# Antibody design against a Cytophagales response regulator receiver domain

The target is a response regulator receiver domain-containing protein from Cytophagales: MKKKVLYVEDDAINALVMKKLLGTHYDVSHTPDGETCLALLATEPFDMILMDINLGHGQMNGVEILHAIKNNPTTAGITVIAVTSYALPEDEQRFLQEGFSDYLAKPVDRKLLLDTLHQYLG

The starting Fv, numbered sequentially along each chain: VH: EVQLVESGGSVVQPGRALRLSCAASGITIDDDDTYWVRQAPGKGLEWLGVIVDEDGNTYYADSVKGRFTISRDNSKNTLYLQMNSLRIEDTAVYYCAKDDIENGGSSLFGGVWGQGTTVTVSS VL: QSVLTQPRSVSGSPGQSVTISCTGTSSDFGNLNYVSWYQQHPGKAPKFMIYDDNKRPSGVPDRFSGSKSGNTASLIISGLQAEDEADYYCSSIASGSFRVFGGGTQLTVL

Predicted structure:
Amino acid sequence: MKKKVLYVEDDAINALVMKKLLGTHYDVSHTPDGETCLALLATEPFDMILMDINLGHGQMNGVEILHAIKNNPTTAGITVIAVTSYALPEDEQRFLQEGFSDYLAKPVDRKLLLDTLHQYLG
Amino acid sequence: EVQLVESGGSVVQPGRALRLSCAASGITIDDDDTYWVRQAPGKGLEWLGVIVDEDGNTYYADSVKGRFTISRDNSKNTLYLQMNSLRIEDTAVYYCAKDDIENGGSSLFGGVWGQGTTVTVSS
Amino acid sequence: QSVLTQPRSVSGSPGQSVTISCTGTSSDFGNLNYVSWYQQHPGKAPKFMIYDDNKRPSGVPDRFSGSKSGNTASLIISGLQAEDEADYYCSSIASGSFRVFGGGTQLTVL
């Protein structure tokens, strides 16, 4: 049975690209913002969340969504990996200190993406 | 034999509409992504949009978004391109294409292409 | 902007090898993912030559090969034959556009 991955991403084309990069390895779902992400997590289990940090003007950013996930005992245990253009070493440390399990710098390399997911999901 | 056959290309005036068809045989149109590509005279290939296999969602290049619509009729095993508000720069050979799972490919630009149908937009 | 850059033209003599390059620019997912190569003779539809960076479809001779290193993909054609004279396009998936093609390379066999 495939592991379930939720990709939180505001751009519909980028969501389609991620689904194609992950191929048939995982069961991939997509939500465009924090509200729909949290609503979906309330009704479906996921093994991992890939969280784009920047989700559009006026929306919860990925850190805010992470905090909402961690503050809910039913979702707090889900592995959440940041996907971000913030690539400096201090950014990585900051995301891990916020509670992300790991981080993927943009541009996201397909091999690194698959290797990272395999590390966490098997 | 696996085949995609486009039809419906013609000569039309700017502002008019056309519907192109792409009939599939030897494969099922909805078992992988299908898409339209065009080639203007003397120019390269331009991706126009895709209809995703199982859920039927469509995505478009900016150059045609809002004017072109991709649809399919699974009972006829046929893909369609509805082209509205045609412009002179839409003059091209139009190809339909489909990803080819049989070659083990996760290729997003697959191995099955039609022979093309020509649309000429002129006043 | 996601652009795949190819040389306008390349040439070679029968029996020689040529390399056609395809160079991408950065995007959210890189712009050389699932690289495909197509051959197009005048008046014909494109023919699928290479997929998934370096794999050949059934029926494509092994003198056609593909590779990718960093932000550059290559189509290598060895043992050039007169019928190889055609236009060649690379393609990839990329953020923003989903699918992109290179501008094409005209191969002349002299």

All structures and binding effects described here are computed, and none has been measured.

## Light CDR1 and the target loop around Pro107

The first mutant is light D28G. Asp28 forms a salt bridge with target Lys106 and hydrogen bonds with Asn14 and the Val108 backbone, but lies near the like charges of target Glu9 and Asp52. Predicted affinity is lower than for the starting design, which remains the running best. Gly28 makes no lasting contact, so the lost interactions probably outweigh any relief from repulsion.

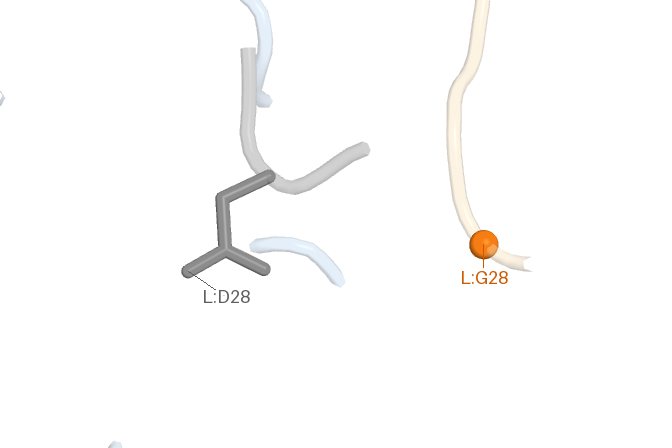
Light D28G, with the old binder laid onto the new pose: the old side chain is gray, the new orange, and target residues blue, though none is near enough to appear here. In every panel, a dashed line is a polar contact in that particular model; the discussion ignores those that don't recur across predictions.

Light S27N/G30Y changes two residues that only graze target Pro107, with Gly30 also brushing Val108. The predicted effect is negative. Asn27 has no stable contact, and Tyr30 still only skims Pro107. Light Asn33 and Asp52 gain polar contacts while light Asp28 loses some, a trade that does not clearly explain the result.

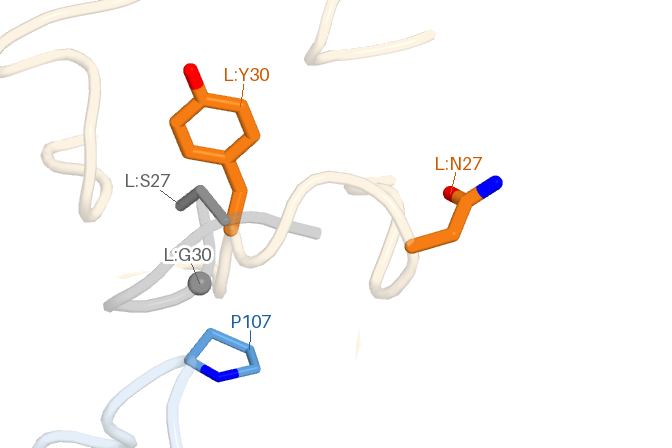
Light S27N/G30Y with target Pro107.

Light D28K/S95T reverses the charge beside target Lys106 and adds a methyl group to Ser95, a CDR3 residue at the edge of target Asn14. This mutant is expected to be a much weaker binder. It has no reliable pose. Turning a salt bridge into a pair of positive charges is a plausible cause, though Thr95 may contribute.

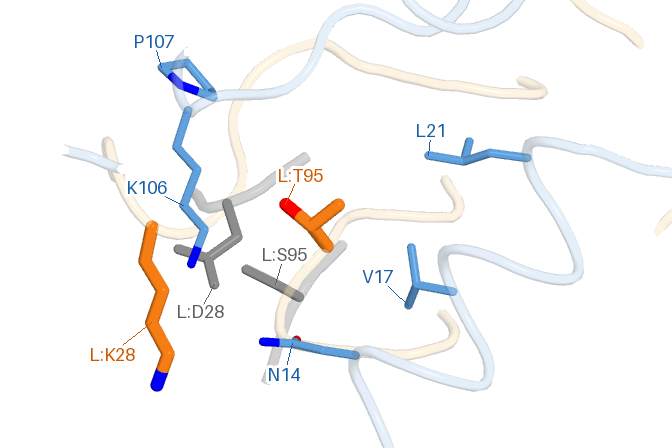
Light D28K/S95T laid onto the earlier design's pose, with target Asn14, Val17, Leu21, Lys106 and Pro107.

## The helical face from Ala12 to Leu21

Light Y34Q/F98I replaces two aromatic residues. Tyr34 in CDR1 lies against target Leu21 and Arg110, and hydrogen bonds to Arg110 and the backbone of Lys20 and Leu21. Phe98 in CDR3 covers target Leu16, Val17 and Lys20. The pair is predicted to be harmless but no improvement, and is not kept. Gln34 retains only packing on Arg110, and Ile98 only Leu16. The contacts do not explain why these losses cost so little.

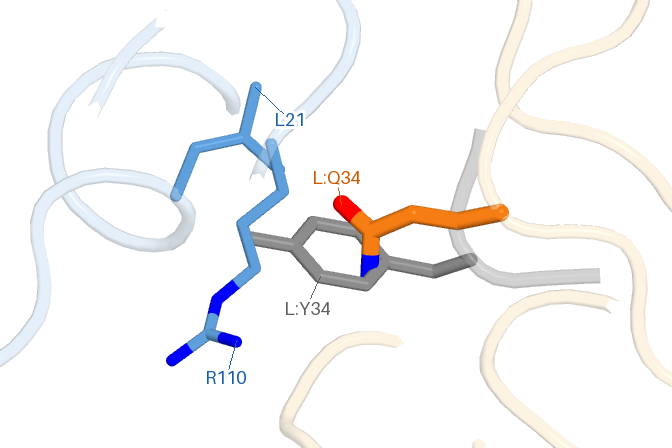
Light Y34Q with target Leu21 and Arg110, the old binder laid onto the new pose.

The next mutant combines heavy D33G with light F98S. Heavy Asp33 in CDR1 forms a salt bridge with target Lys20, which light Phe98 also touches. Predicted affinity decreases. The binding pose is uncertain, perhaps because Lys20 loses a charged partner and a nonpolar neighbor at once. Either substitution could be responsible.

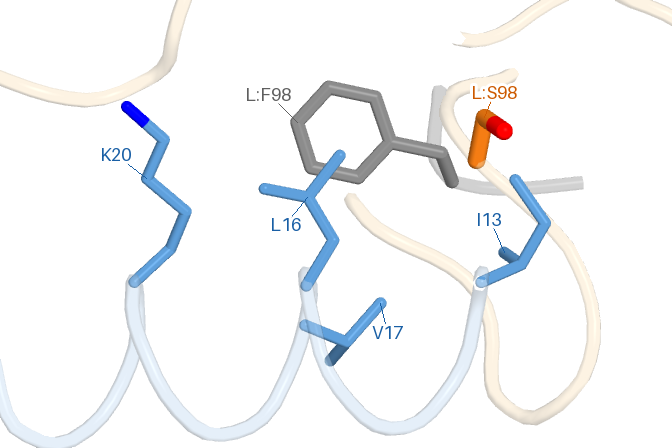
Light F98S laid onto the earlier design's pose, with target Ile13, Leu16, Val17 and Lys20.

Light G30V/S95F enlarges two marginal residues, Gly30 near target Pro107 and Val108, and Ser95 near target Asn14. The predicted effect is positive, and this becomes the running best. Val30 merely brushes Pro107, whereas Phe95 packs against target Asn14, Val17, Met18, Leu21 and Val108. Light CDR1 also adjusts: Asn31 meets target Asp109, Asn33 hydrogen bonds to the backbone of target Val108 and Arg110, and Asp28 gives up several contacts. Burying a ring in the largely nonpolar patch between helix and loop is the likeliest benefit, although neither substitution is tested alone.

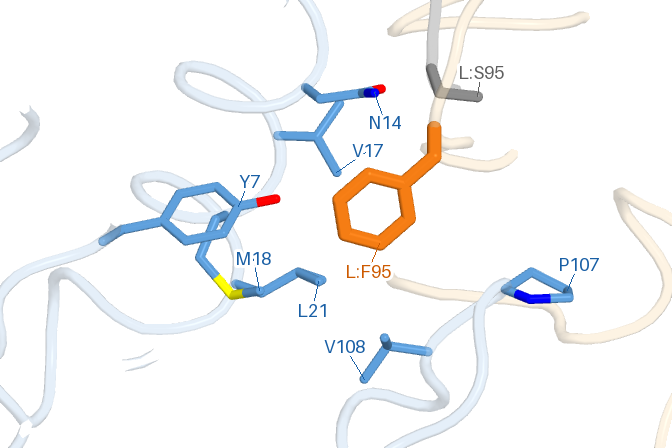
Light S95F with target Tyr7, Asn14, Val17, Met18, Leu21, Pro107 and Val108.

Light N33R/F95A removes that ring and replaces Asn33, which rests on target Leu21 and Arg110 besides making its backbone hydrogen bonds. Predicted affinity is far lower. The antibody adopts a different pose, with Arg33 paired to target Asp11 and Ala95 making no lasting contact. Losing the ring and bringing a positive charge near Arg110 could each disfavor the previous pose.

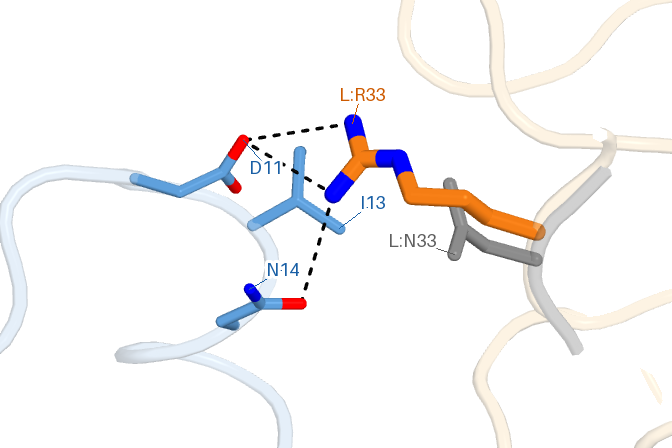
Light N33R with target Asp11, Ile13 and Asn14, the old binder laid onto the new pose.

In light S27N/I93R, the old Ser27 grazes target Pro107, while Ile93 in CDR3 lies against target Val17 and Lys20. The combination is predicted to be very harmful. No dependable pose emerges. Arginine would put a charge against a nonpolar valine and beside a lysine, which seems a poor fit. However, Asn27 also appears in an earlier unfavorable mutant and may share the blame.

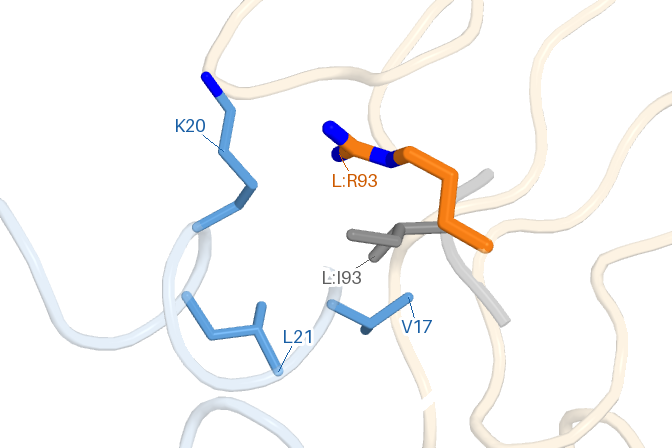
Light I93R with target Val17, Lys20 and Leu21.

Light Y34G/A94Y removes one tyrosine and introduces another. Tyr34 contacts target Lys20, Leu21 and Arg110, while Ala94 has only a glancing contact with target Val17. The mutant is expected to be a weaker binder than the running best. Gly34 loses hold of the target, and Tyr94 gains no real packing. Since glutamine was tolerated at 34 in another background, the position may need a side chain that reaches Arg110 more than it needs a ring.

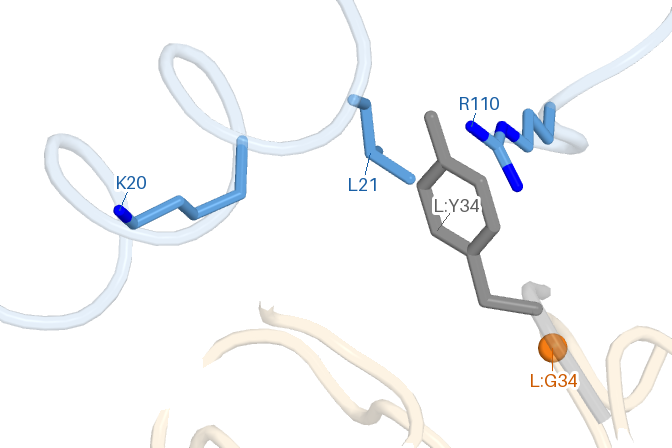
Light Y34G with target Lys20, Leu21 and Arg110.

Heavy L108I is next paired with light F98H. Heavy Leu108 in CDR3 leans on target Lys20, and light Phe98 now spans target Ile13, Leu16, Val17 and Lys20. Predicted affinity decreases. Ile108 makes no stable contact and His98 keeps only Leu16, although heavy Asp32 and Asp99 gain salt bridges to Lys20. These exposed charge pairs may not repay the lost packing, but the two substitutions cannot be separated.

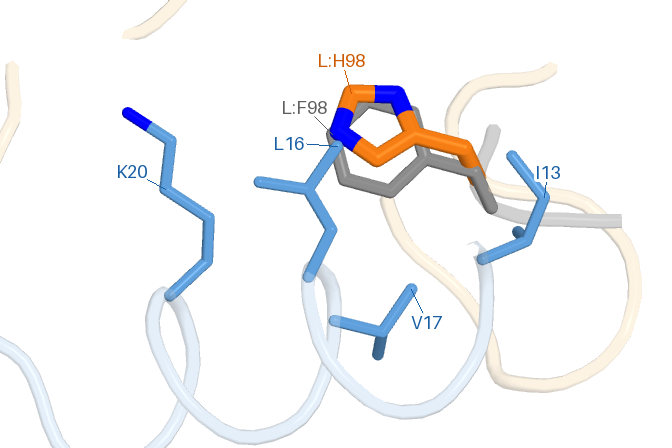
Light F98H with target Ile13, Leu16, Val17 and Lys20.

## Light position 31 and heavy CDR3

Light N31M changes a CDR1 residue that packs only against target Asp109. Predicted affinity increases, and Met31 joins the running best. It extends over target Pro107, Val108 and Asp109, and light Phe29 also gains contact with Pro107. As the only substitution, it earns the credit, probably because a long, flexible, nonpolar side chain covers this loop better than a short amide.

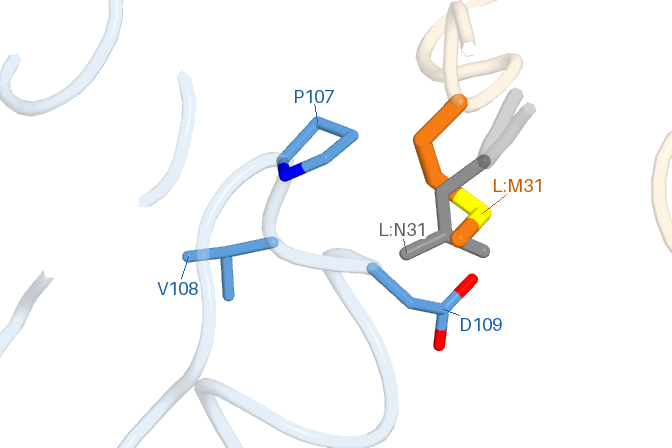
Light N31M with target Pro107, Val108 and Asp109.

Heavy G104P stiffens CDR3 at a glycine with no lasting target contact. Predicted affinity is essentially unchanged, so the running best stands. Pro104 also stays clear of the target, and the loop appears to tolerate the restriction without profiting from it.

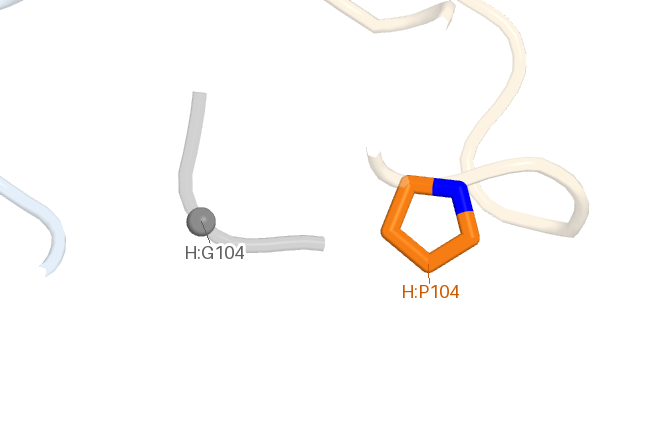
Heavy G104P, the old binder laid onto the new pose, with no target residue near enough to draw.

The same heavy G104P is then combined with light M31S, shortening the side chain that covers target Pro107 through Asp109. The predicted effect is negative. Ser31 reaches only Pro107, while heavy Leu108 loses target Lys20 and light Phe98 loses target Ile13. Because proline alone is neutral, serine is the probable cause, consistent with a preference for nonpolar reach at 31.

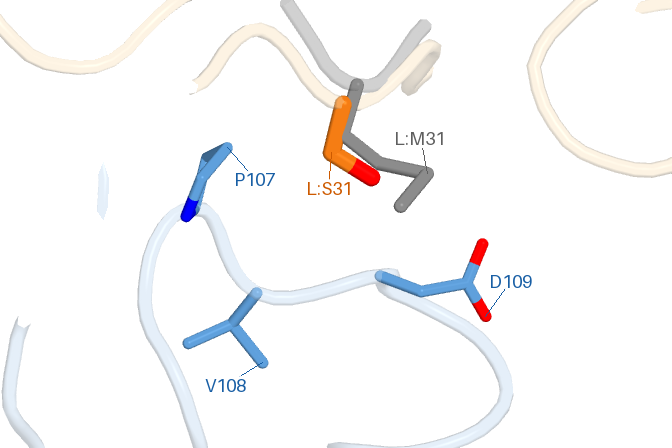
Light M31S with target Pro107, Val108 and Asp109.

## Light CDR3 near target Leu16

Light R99Y replaces an arginine that has no stable contact with the target. The substitution is predicted to be harmless, with no clear gain, and is not kept. Tyr99 does not engage the target either, which likely explains the result. Elsewhere, heavy Asp99 gains a salt bridge to target Lys20, and light Asn33 loses its hydrogen bond to target Val108.

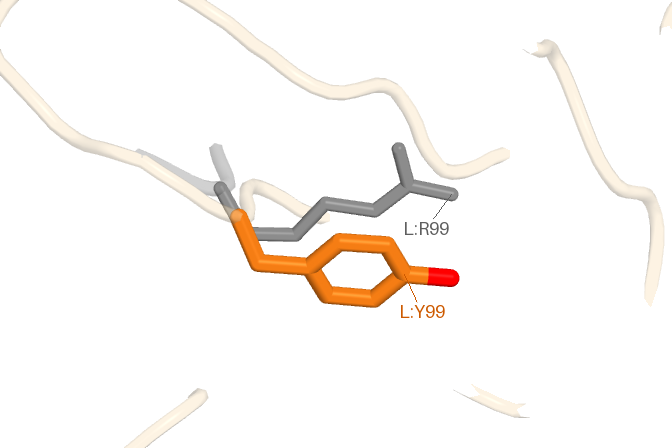
Light R99Y, with no target residue near enough to draw.

Light F98G/R99Y repeats that substitution and strips the neighboring Phe98 of the ring that covers target Ile13, Leu16, Val17 and Lys20. This mutant is expected to be a stronger binder and becomes the running best. Gly98 only brushes Ile13 and Val17, but Tyr99 now packs on Leu16. Heavy framework Trp47 takes over target Ile13 from heavy Tyr59, and heavy Asp55 forms a salt bridge with target Lys19, while light Asn33 loses its backbone hydrogen bonds. Glycine may provide the room or flexibility for the helix to settle against these residues. Tyr99 alone does not help, and Gly98 is never tested alone, so the evidence supports the pair.

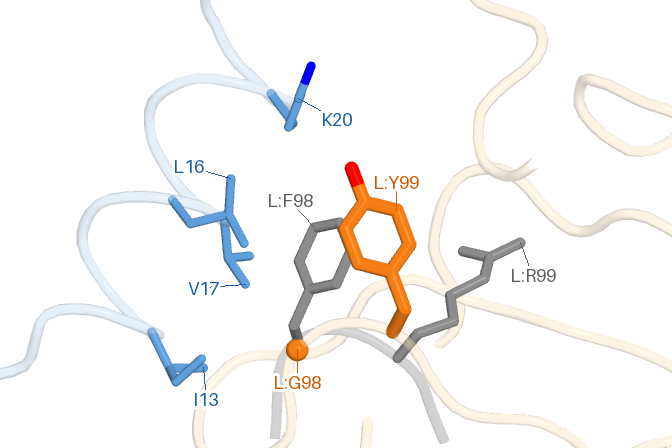
Light F98G/R99Y with target Ile13, Leu16, Val17 and Lys20.

## What the predictions favor

The best design overall carries light G30V/N31M/S95F/F98G/R99Y with an unchanged heavy chain. Its interface is modelled with confidence, and its predicted affinity is far higher than at the start.

Its sequence is: VH: EVQLVESGGSVVQPGRALRLSCAASGITIDDDDTYWVRQAPGKGLEWLGVIVDEDGNTYYADSVKGRFTISRDNSKNTLYLQMNSLRIEDTAVYYCAKDDIENGGSSLFGGVWGQGTTVTVSS VL: QSVLTQPRSVSGSPGQSVTISCTGTSSDFVMLNYVSWYQQHPGKAPKFMIYDDNKRPSGVPDRFSGSKSGNTASLIISGLQAEDEADYYCSSIAFGSGYVFGGGTQLTVL

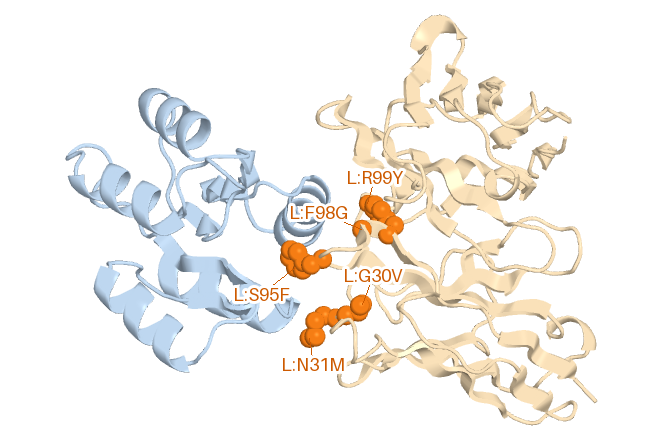
The final complex, with the target pale blue, the binder pale orange and the side chains that differ from the start as orange spheres.

The predictions favor nonpolar coverage of the target's helical face and the adjoining loop. An aromatic ring at light 95, introduced with Val30, occupies the patch around target Val17, Met18, Leu21 and Val108. Light 31 favors a long nonpolar side chain over target Pro107 and Asp109, and light Ile93 supplies a branched one against Val17. Target Leu16 is best served by light Tyr99 with glycine before it, alongside heavy Val50 and Tyr59, while heavy Trp47 covers Ile13.

Polar contacts border this core in the model. Heavy Asp33 and Asp55 pair with target Lys20 and Lys19, and heavy Leu108 packs along Lys20. Light Tyr34 hydrogen bonds to target Arg110 and the Lys20 backbone, and the backbone of light Gly96 bonds to target Asn14.

The predictions argue against positive charges at light 28, 33 and 93, all near basic target residues, and against very small side chains at light 31, 34 and 95, although most of this evidence comes from paired substitutions. Glycine at light 28 is also unfavorable in the starting design. Added bulk appears worthwhile only where it reaches the target, and a neighboring residue can decide whether it does.